# Nanobody designs against an ATP synthase delta/epsilon subunit

The target was an ATP synthase F1 complex delta/epsilon subunit N-terminal domain-containing protein from Pseudomonadota.

Target sequence: MFKVMIITPSGVLLDEDVFMCVLPGEEGALGVLENHIPMVVALKKGRLYLYKTSSEILRQFDIENGYAQINKESCFVYTESAESVA

Starting nanobody, numbered sequentially along the chain: QVQLQESGGGLVQPGGSLRLSCTASESIFSILIMGWYRQISGKERELVARIYIRGGTTDYSDSVKGRFTITRDNTKNTVYLQMNSLKRGDTAVYYCNALILRGFEAQDIWGQGTQVTVSS

The two are predicted to dock like this:
């Protein structure tokens, strides 16, 4: 489990511990789990997936362009807006 | 589809060594985690060792720590489990496992298993 945060100009929209976060990277889908090497990735408009387990999706968000700061214990997603998908 | 090719099992005496290997078939999938689980007869499948592909961090069950080592060939989709100082209690079917990402969907893939028997 590791921390994912979604941060917009209005503040922190999401702060959850998850198994995996799948990001809409500009070069394709990127799966982030704990212990990922540090990196920054550019994000395109698309859908972000939060997995509770390897087979169970916890939440989904439609996000705008942005970037993610990935570290071993966290993934901070910065985007103009994020809309929860029901 | 993605398949895991396992090899290296067999019969060995207590104190002996074996090396298991597991290769994922070529694909457009991202492999996120590879590792080994085992099923001792009459018990549930348990984690033995795994490696996180991005970052190379390894994780071991307490029962094998210091005796087993998982490594990865960075040029191939292959992991190895070096099993040293084998004990009768290590007798089990060993399953390779991979967590892959296909597009935006995660999937666990399992090998067919290989028997490891530690006996006189």
């Amino acid at each position: 489990m590791f921390k994912v945060m979604i941060i917009t100009p209005s503040g922190v929209l999401l702060d959850e511990d998850v198994f995996m976060c799948v990001l809409p990277g500009e070069e394709g889908a990127l799966g982030v789990l704990e212990n990922h090497i540090p990196m920054v990735v550019a994000l395109k408009k698309g859908r972000l997936y939060l997995y509770k387990t390897s087979s169970e999706i916890l939440r989904q968000f439609d996000i705008e362009n942005g970037y993610a700061q990935i570290n071993k214990e966290s993934c901070f997603v910065y985007t103009e807006s994020a809309e929860s998908v029901a | 589809q993605v398949q895991l090719q396992e090899s290296g099992g067999g019969l060995v005496q207590p104190g002996g060594s074996l090396r298991l290997s597991c290769t994922a078939s070529e694909s457009i999938f991202s492999i996120l985690i590879m590792g080994w689980y085992r099923q001792i007869s009459g018990k549930e499948r348990e984690l033995v060792a795994r490696i996180y592909i991005r970052g190379g961090t390894t994780d071991y069950s307490d029962s094998v720590k210091g005796r087993f080592t998982i490594t990865r060939d960075n040029t191939k989709n292959t992991v190895y489990l070096q099993m040293n100082s084998l004990k009768r209690g290590d007798t089990a079917v060993y399953y390779c496992n991979a967590l892959i990402l296909r597009g935006f969907e995660a999937q666990d893939i399992w090998g067919q298993g290989t028997q490891v028997t530690v006996s006189s």

All structures and outcomes were computed, and none was measured by experiment.

Design 1. The variant with Y to L at position 52 and A to M at position 106 showed greatly reduced predicted binding. In the starting binder, Y52 in CDR2 lay against target E34 and hydrogen-bonded to it, while A106 in CDR3 touched target Y51. Leucine could not supply that bond, but with two changes and no reliable pose, the cause remained open.

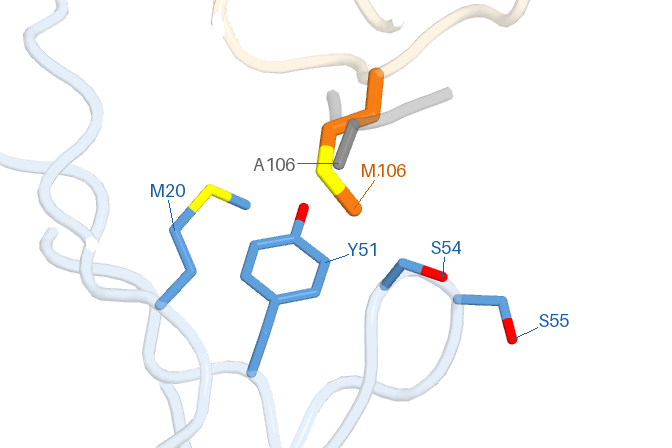
A to M at position 106 near target M20, Y51 and S54, with the old side chain gray, the new one orange and target residues blue. In every panel, a dashed line is a polar contact in that particular model; the text follows the consensus of the predictions, so the two can differ.

Design 2. With T to I at position 57 and F to L at position 104, the modelled interaction suffered. Binder T57 in CDR2 had rested on target N35, and F104 in CDR3 had covered target V22, P24, A29 and Y49. Leucine offered less surface for that largely hydrophobic patch, although the variant could not be placed with confidence and the two effects could not be separated.

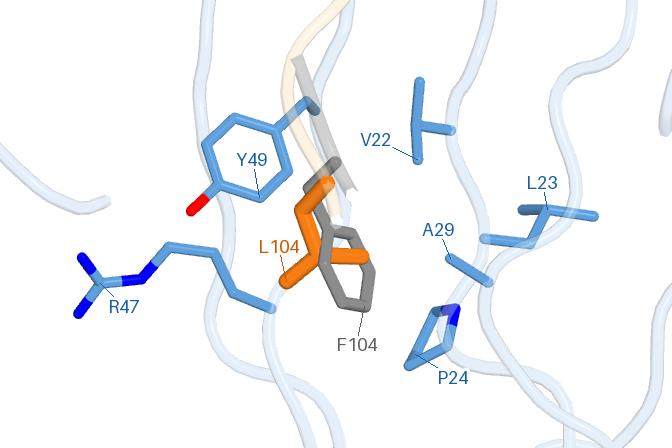
F to L at position 104, near target V22, P24, A29 and Y49.

Design 3. The model suggested that T to I at position 57, alone, left affinity far lower than in the starting binder. No dependable pose emerged. The small, polar threonine may have suited the amide of target N35 better than a bulkier hydrocarbon did. The milder loss in design 2 had no structural explanation.

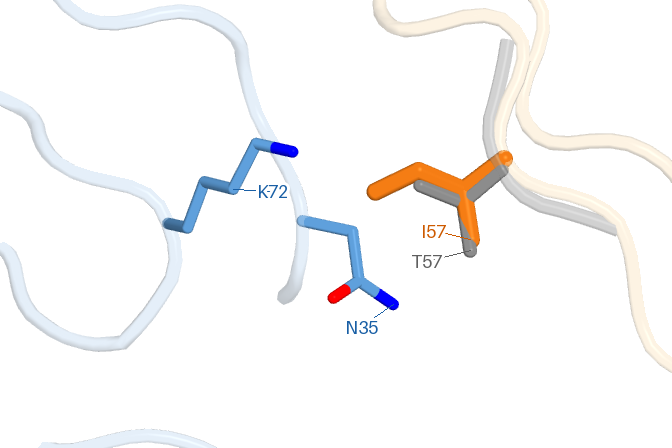
T to I at position 57, overlaid on the earlier pose near target N35 and K72.

Design 4. After L to I at position 32, the binder was predicted to hold the target more loosely than the starting design did. This CDR1 side chain switched from target L33 to G31. Binder Y52 gained hydrogen bonds to the backbone of target L33 and E34 and a contact with H36, but binder R54 lost its hydrogen bond and packing with H36, and T57 left N35. Branching closer to the backbone may have disturbed how the neighboring CDR2 sat.

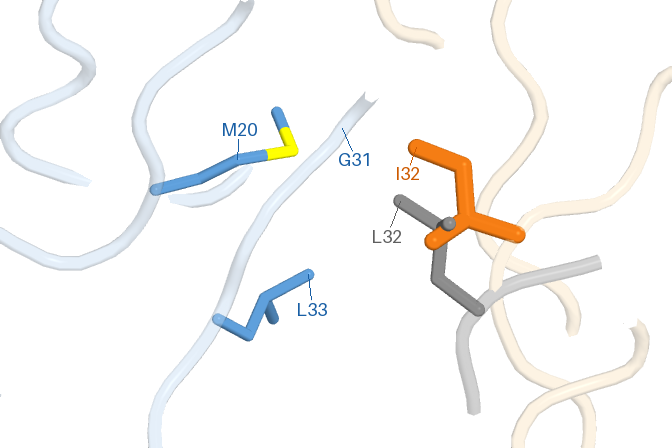
L to I at position 32, near target M20, G31 and L33.

Design 5. With D to N at position 108, the binder was expected to bind more strongly. Both side chains at this CDR3 position hydrogen-bonded to target S54, so the contacts did not explain the gain. A neutral amide may have kept the bond at a lower cost in displaced water than a charged carboxylate. This became the working design.

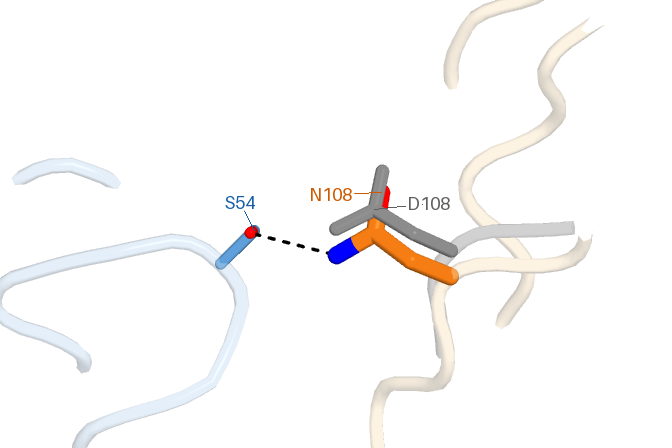
D to N at position 108, beside target S54.

Design 6. The variant with A to P at position 106 was predicted to bind about as well as the working design. Binder A106 had touched target Y51 and made a backbone hydrogen bond to it. Proline, which has no backbone NH, lacked that bond but reached target M20 and S54 as well as Y51. The loss and the added packing may have cancelled, and alanine was retained.

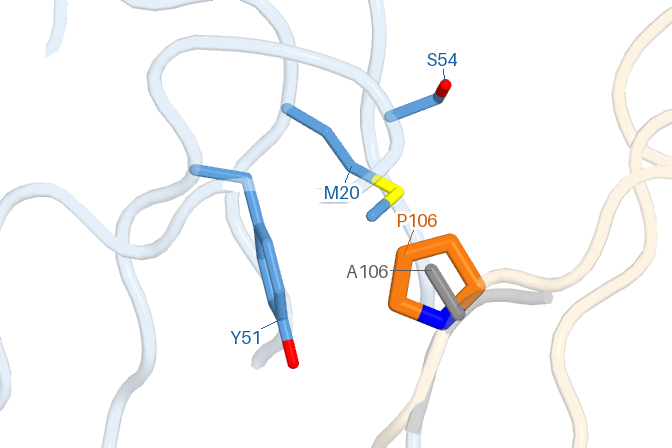
A to P at position 106, near target M20, Y51 and S54.

Design 7. The variant with I to L at position 33 and R to I at position 54 showed improved predicted binding. Binder position 33 in CDR1 stayed against target L33, which binder Y52 now also touched. In CDR2, R54 had hydrogen-bonded to target H36 and, backbone to backbone, to I37. I54 gave up those bonds and lay against both residues. Nonpolar packing plausibly suited this loop, but the comparison could not divide the credit. Both changes entered the working design.

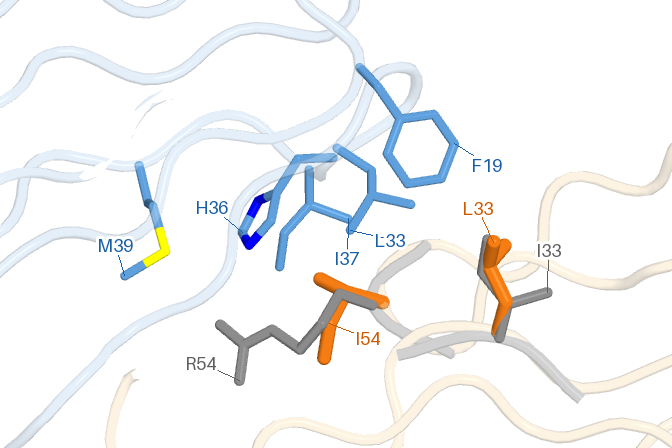
R to I at position 54 and I to L at position 33, near target L33, H36 and I37.

Design 8. With Y to M at position 52 and E to G at position 105, the predicted interaction suffered badly. Binder Y52 had spanned target L33, E34 and N35 and hydrogen-bonded to E34, whereas E105 in CDR3 only grazed target Y51. Methionine lacked the ring and hydroxyl, and glycine could have loosened CDR3. Without a trustworthy pose, either remained a possible cause.

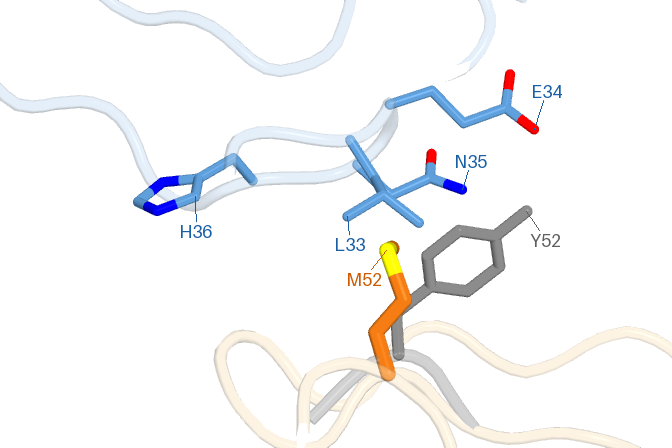
Y to M at position 52, overlaid on the earlier pose near target L33, E34, N35 and H36.

Design 9. The model suggested that L to Y at position 33, together with Y to L at position 52, left affinity much lower than before. Binder Y33 kept the contact with target L33 and added F19. L52, however, reached only target N35, losing L33, E34 and the hydrogen bond, and binder I54 came away from H36. The weakened CDR2 contacts offered a likely explanation, although the bulkier residue at 33 could have contributed.

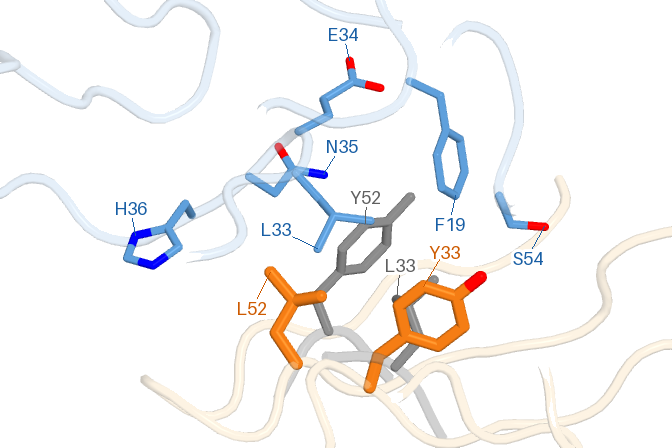
Y to L at position 52 and L to Y at position 33, near target F19, L33, E34 and N35.

Design 10. After A to V at position 106 and N to H at position 108, the binder was predicted to hold on far more loosely than the working design did. Its placement was too uncertain to read new contacts. Branched valine may have fitted poorly where alanine met target Y51, or histidine may have failed to reproduce the asparagine's hydrogen bond to target S54.

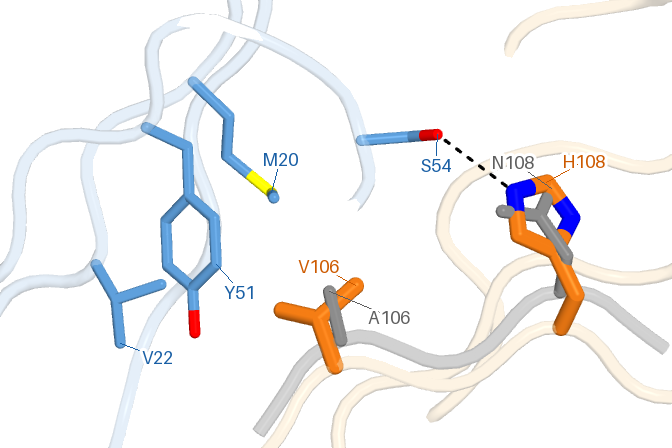
A to V at position 106 and N to H at position 108, near target M20, Y51 and S54.

Design 11. Given T to A at position 57 and N to L at position 108, the binder was expected to bind much less strongly. Alanine offered less to rest against target N35, and a leucine side chain could not hydrogen-bond to target S54. Both changes removed a polar group facing a polar partner, but no reliable pose emerged and neither could be singled out.

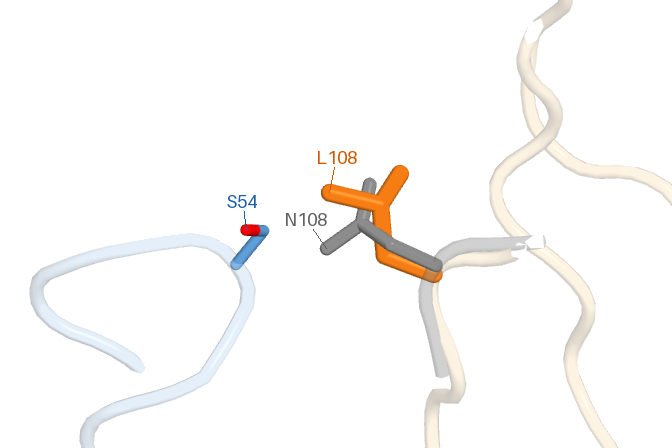
N to L at position 108, overlaid on the earlier pose beside target S54.

Design 12. The variant with L to Y at position 101 was predicted to bind far worse. Binder L101 in CDR3 had sat against target V22, A29 and L30. The pose shifted, and Y101 instead met target I7, T8 and Y78 and hydrogen-bonded to the backbone of T79. Binder Y52 lost its hold on target E34, and I54 lost H36. The original nonpolar site apparently could not accommodate the larger ring.

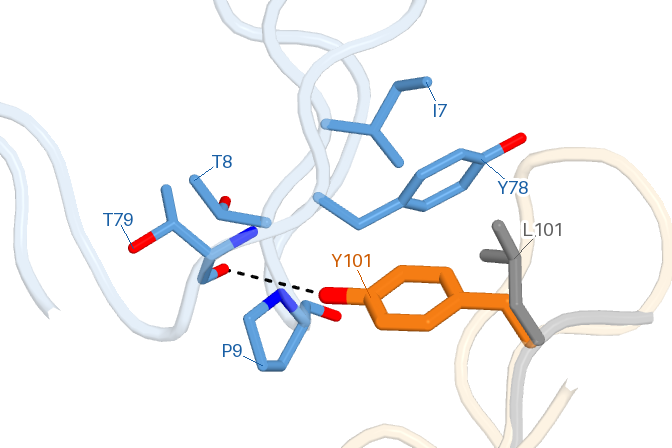
L to Y at position 101, with the old binder overlaid on the new pose near target I7, T8, Y78 and T79.

Design 13. The variant with Y to K at position 52 and F to W at position 104 showed sharply reduced predicted binding. Lysine might have paired with target E34, but it lacked the flat ring that had lain along L33 to N35. Tryptophan may have been too large for the patch formed by target V22, P24, A29 and Y49. No credible pose was available to test either idea.

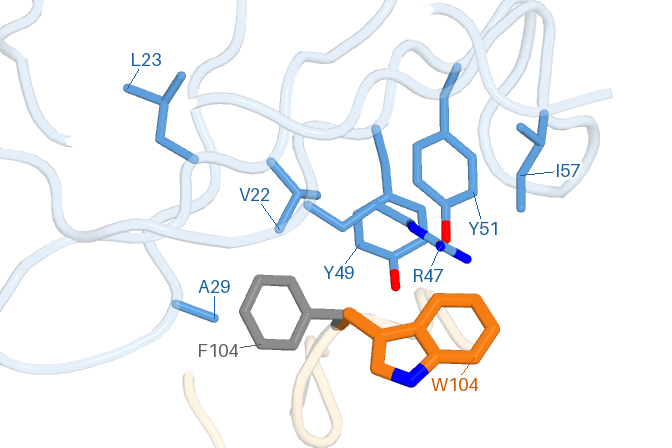
F to W at position 104, near target V22, A29, Y49 and Y51.

Design 14. With N to D at position 108, the modelled interaction suffered heavily. This reversal put a charge back where the amide had bonded to target S54, and it supported the preference seen in design 5. The variant had no well-defined pose, although the starting binder had carried aspartate, so the penalty seemed to depend on the residues now at 33 and 54.

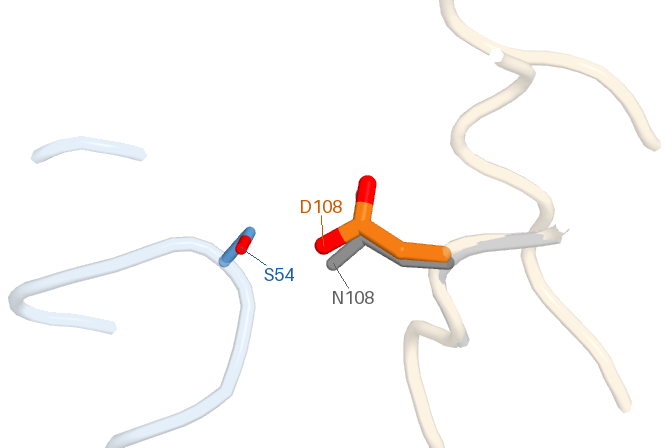
N to D at position 108, overlaid on the earlier pose beside target S54.

Design 15. The model suggested that I to R at position 54 left affinity lower than before. The restored arginine touched target H36 but lost I37 and did not regain its earlier hydrogen bonds. This isolated one change from design 7 and indicated that isoleucine was useful in its own right, probably through hydrophobic contact with target I37.

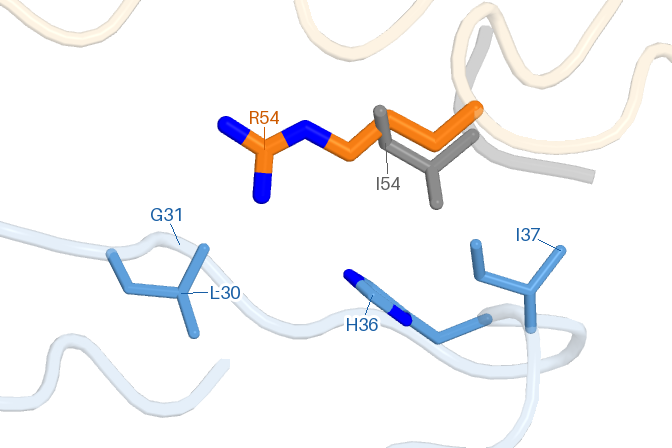
I to R at position 54, near target H36 and I37.

Design 16. After A to P at position 106, the binder was predicted to hold the target more tightly than the working design did. Proline kept the contact with target Y51 and added M20. Unlike in design 6, the alanine it replaced made no backbone hydrogen bond to Y51, so the extra packing may have come without an offsetting loss. The change was carried into the working design.

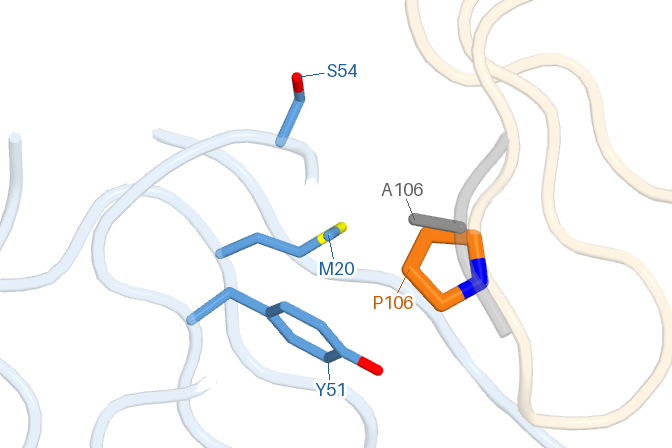
A to P at position 106, near target M20, Y51 and S54.

Design 17. With L to F at position 101, the binder was expected to bind much less strongly. F101 kept target V22, A29 and L30 and added G31, but binder F104 lost target V22 and P24, and binder L99 lost target S54. The ring seemed to crowd its CDR3 neighbors. Together with design 12, this pointed to a size limit, since a ring was unfavorable even without a hydroxyl.

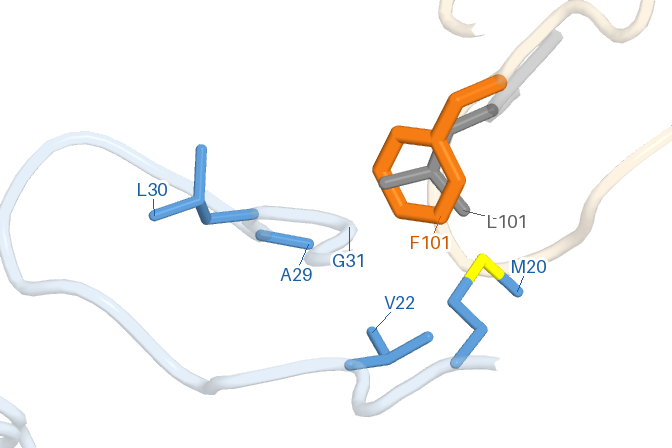
L to F at position 101, near target V22, A29, L30 and G31.

Design 16 was the best overall, with a confidently modelled interface and far better predicted binding than the start. It carried I to L at position 33, R to I at position 54, A to P at position 106 and D to N at position 108.

Final sequence: QVQLQESGGGLVQPGGSLRLSCTASESIFSILLMGWYRQISGKERELVARIYIIGGTTDYSDSVKGRFTITRDNTKNTVYLQMNSLKRGDTAVYYCNALILRGFEPQNIWGQGTQVTVSS

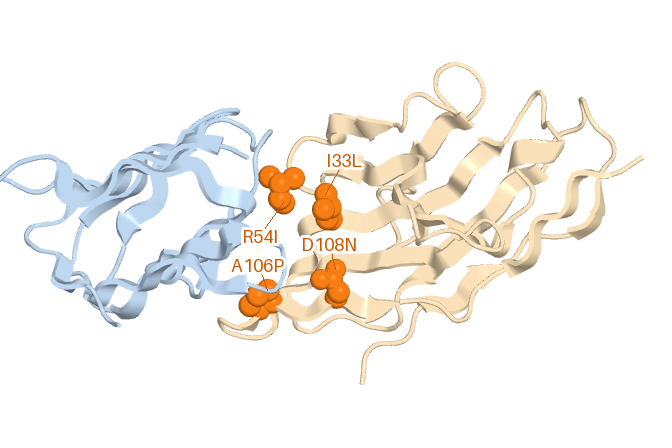
The whole final complex, with the target pale blue, the binder pale orange and side chains that differ from the start as orange spheres.

On the target's strands, the predictions favored closely fitted hydrophobic side chains from CDR3. Binder L101 covered target V22, A29 and L30, and F104 covered V22, P24, A29 and Y49. Binder L99, which was never varied, met target F19, L33 and S54. Proline at 106 suited target M20 and Y51 once it displaced no backbone hydrogen bond, and the neutral amide of N108 was the preferred partner for target S54.

Along the target loop from L33 to I37, the predictions favored a mix of packing and polar chemistry: binder L32 against G31 and L33, Y52 hydrogen-bonded to E34, a small polar T57 beside N35, and hydrophobic I54 against H36 and I37. Binder L33 also met target L33, though its own benefit was not established.

The predictions argued against aromatic rings at binder position 101, aspartate at 108, arginine at 54, and isoleucine at 32 or 57. Every replacement of Y52 or F104 also fared worse, but always alongside a second change, so the case for keeping them was less direct. New contacts did not pay off when they came at the expense of established ones nearby.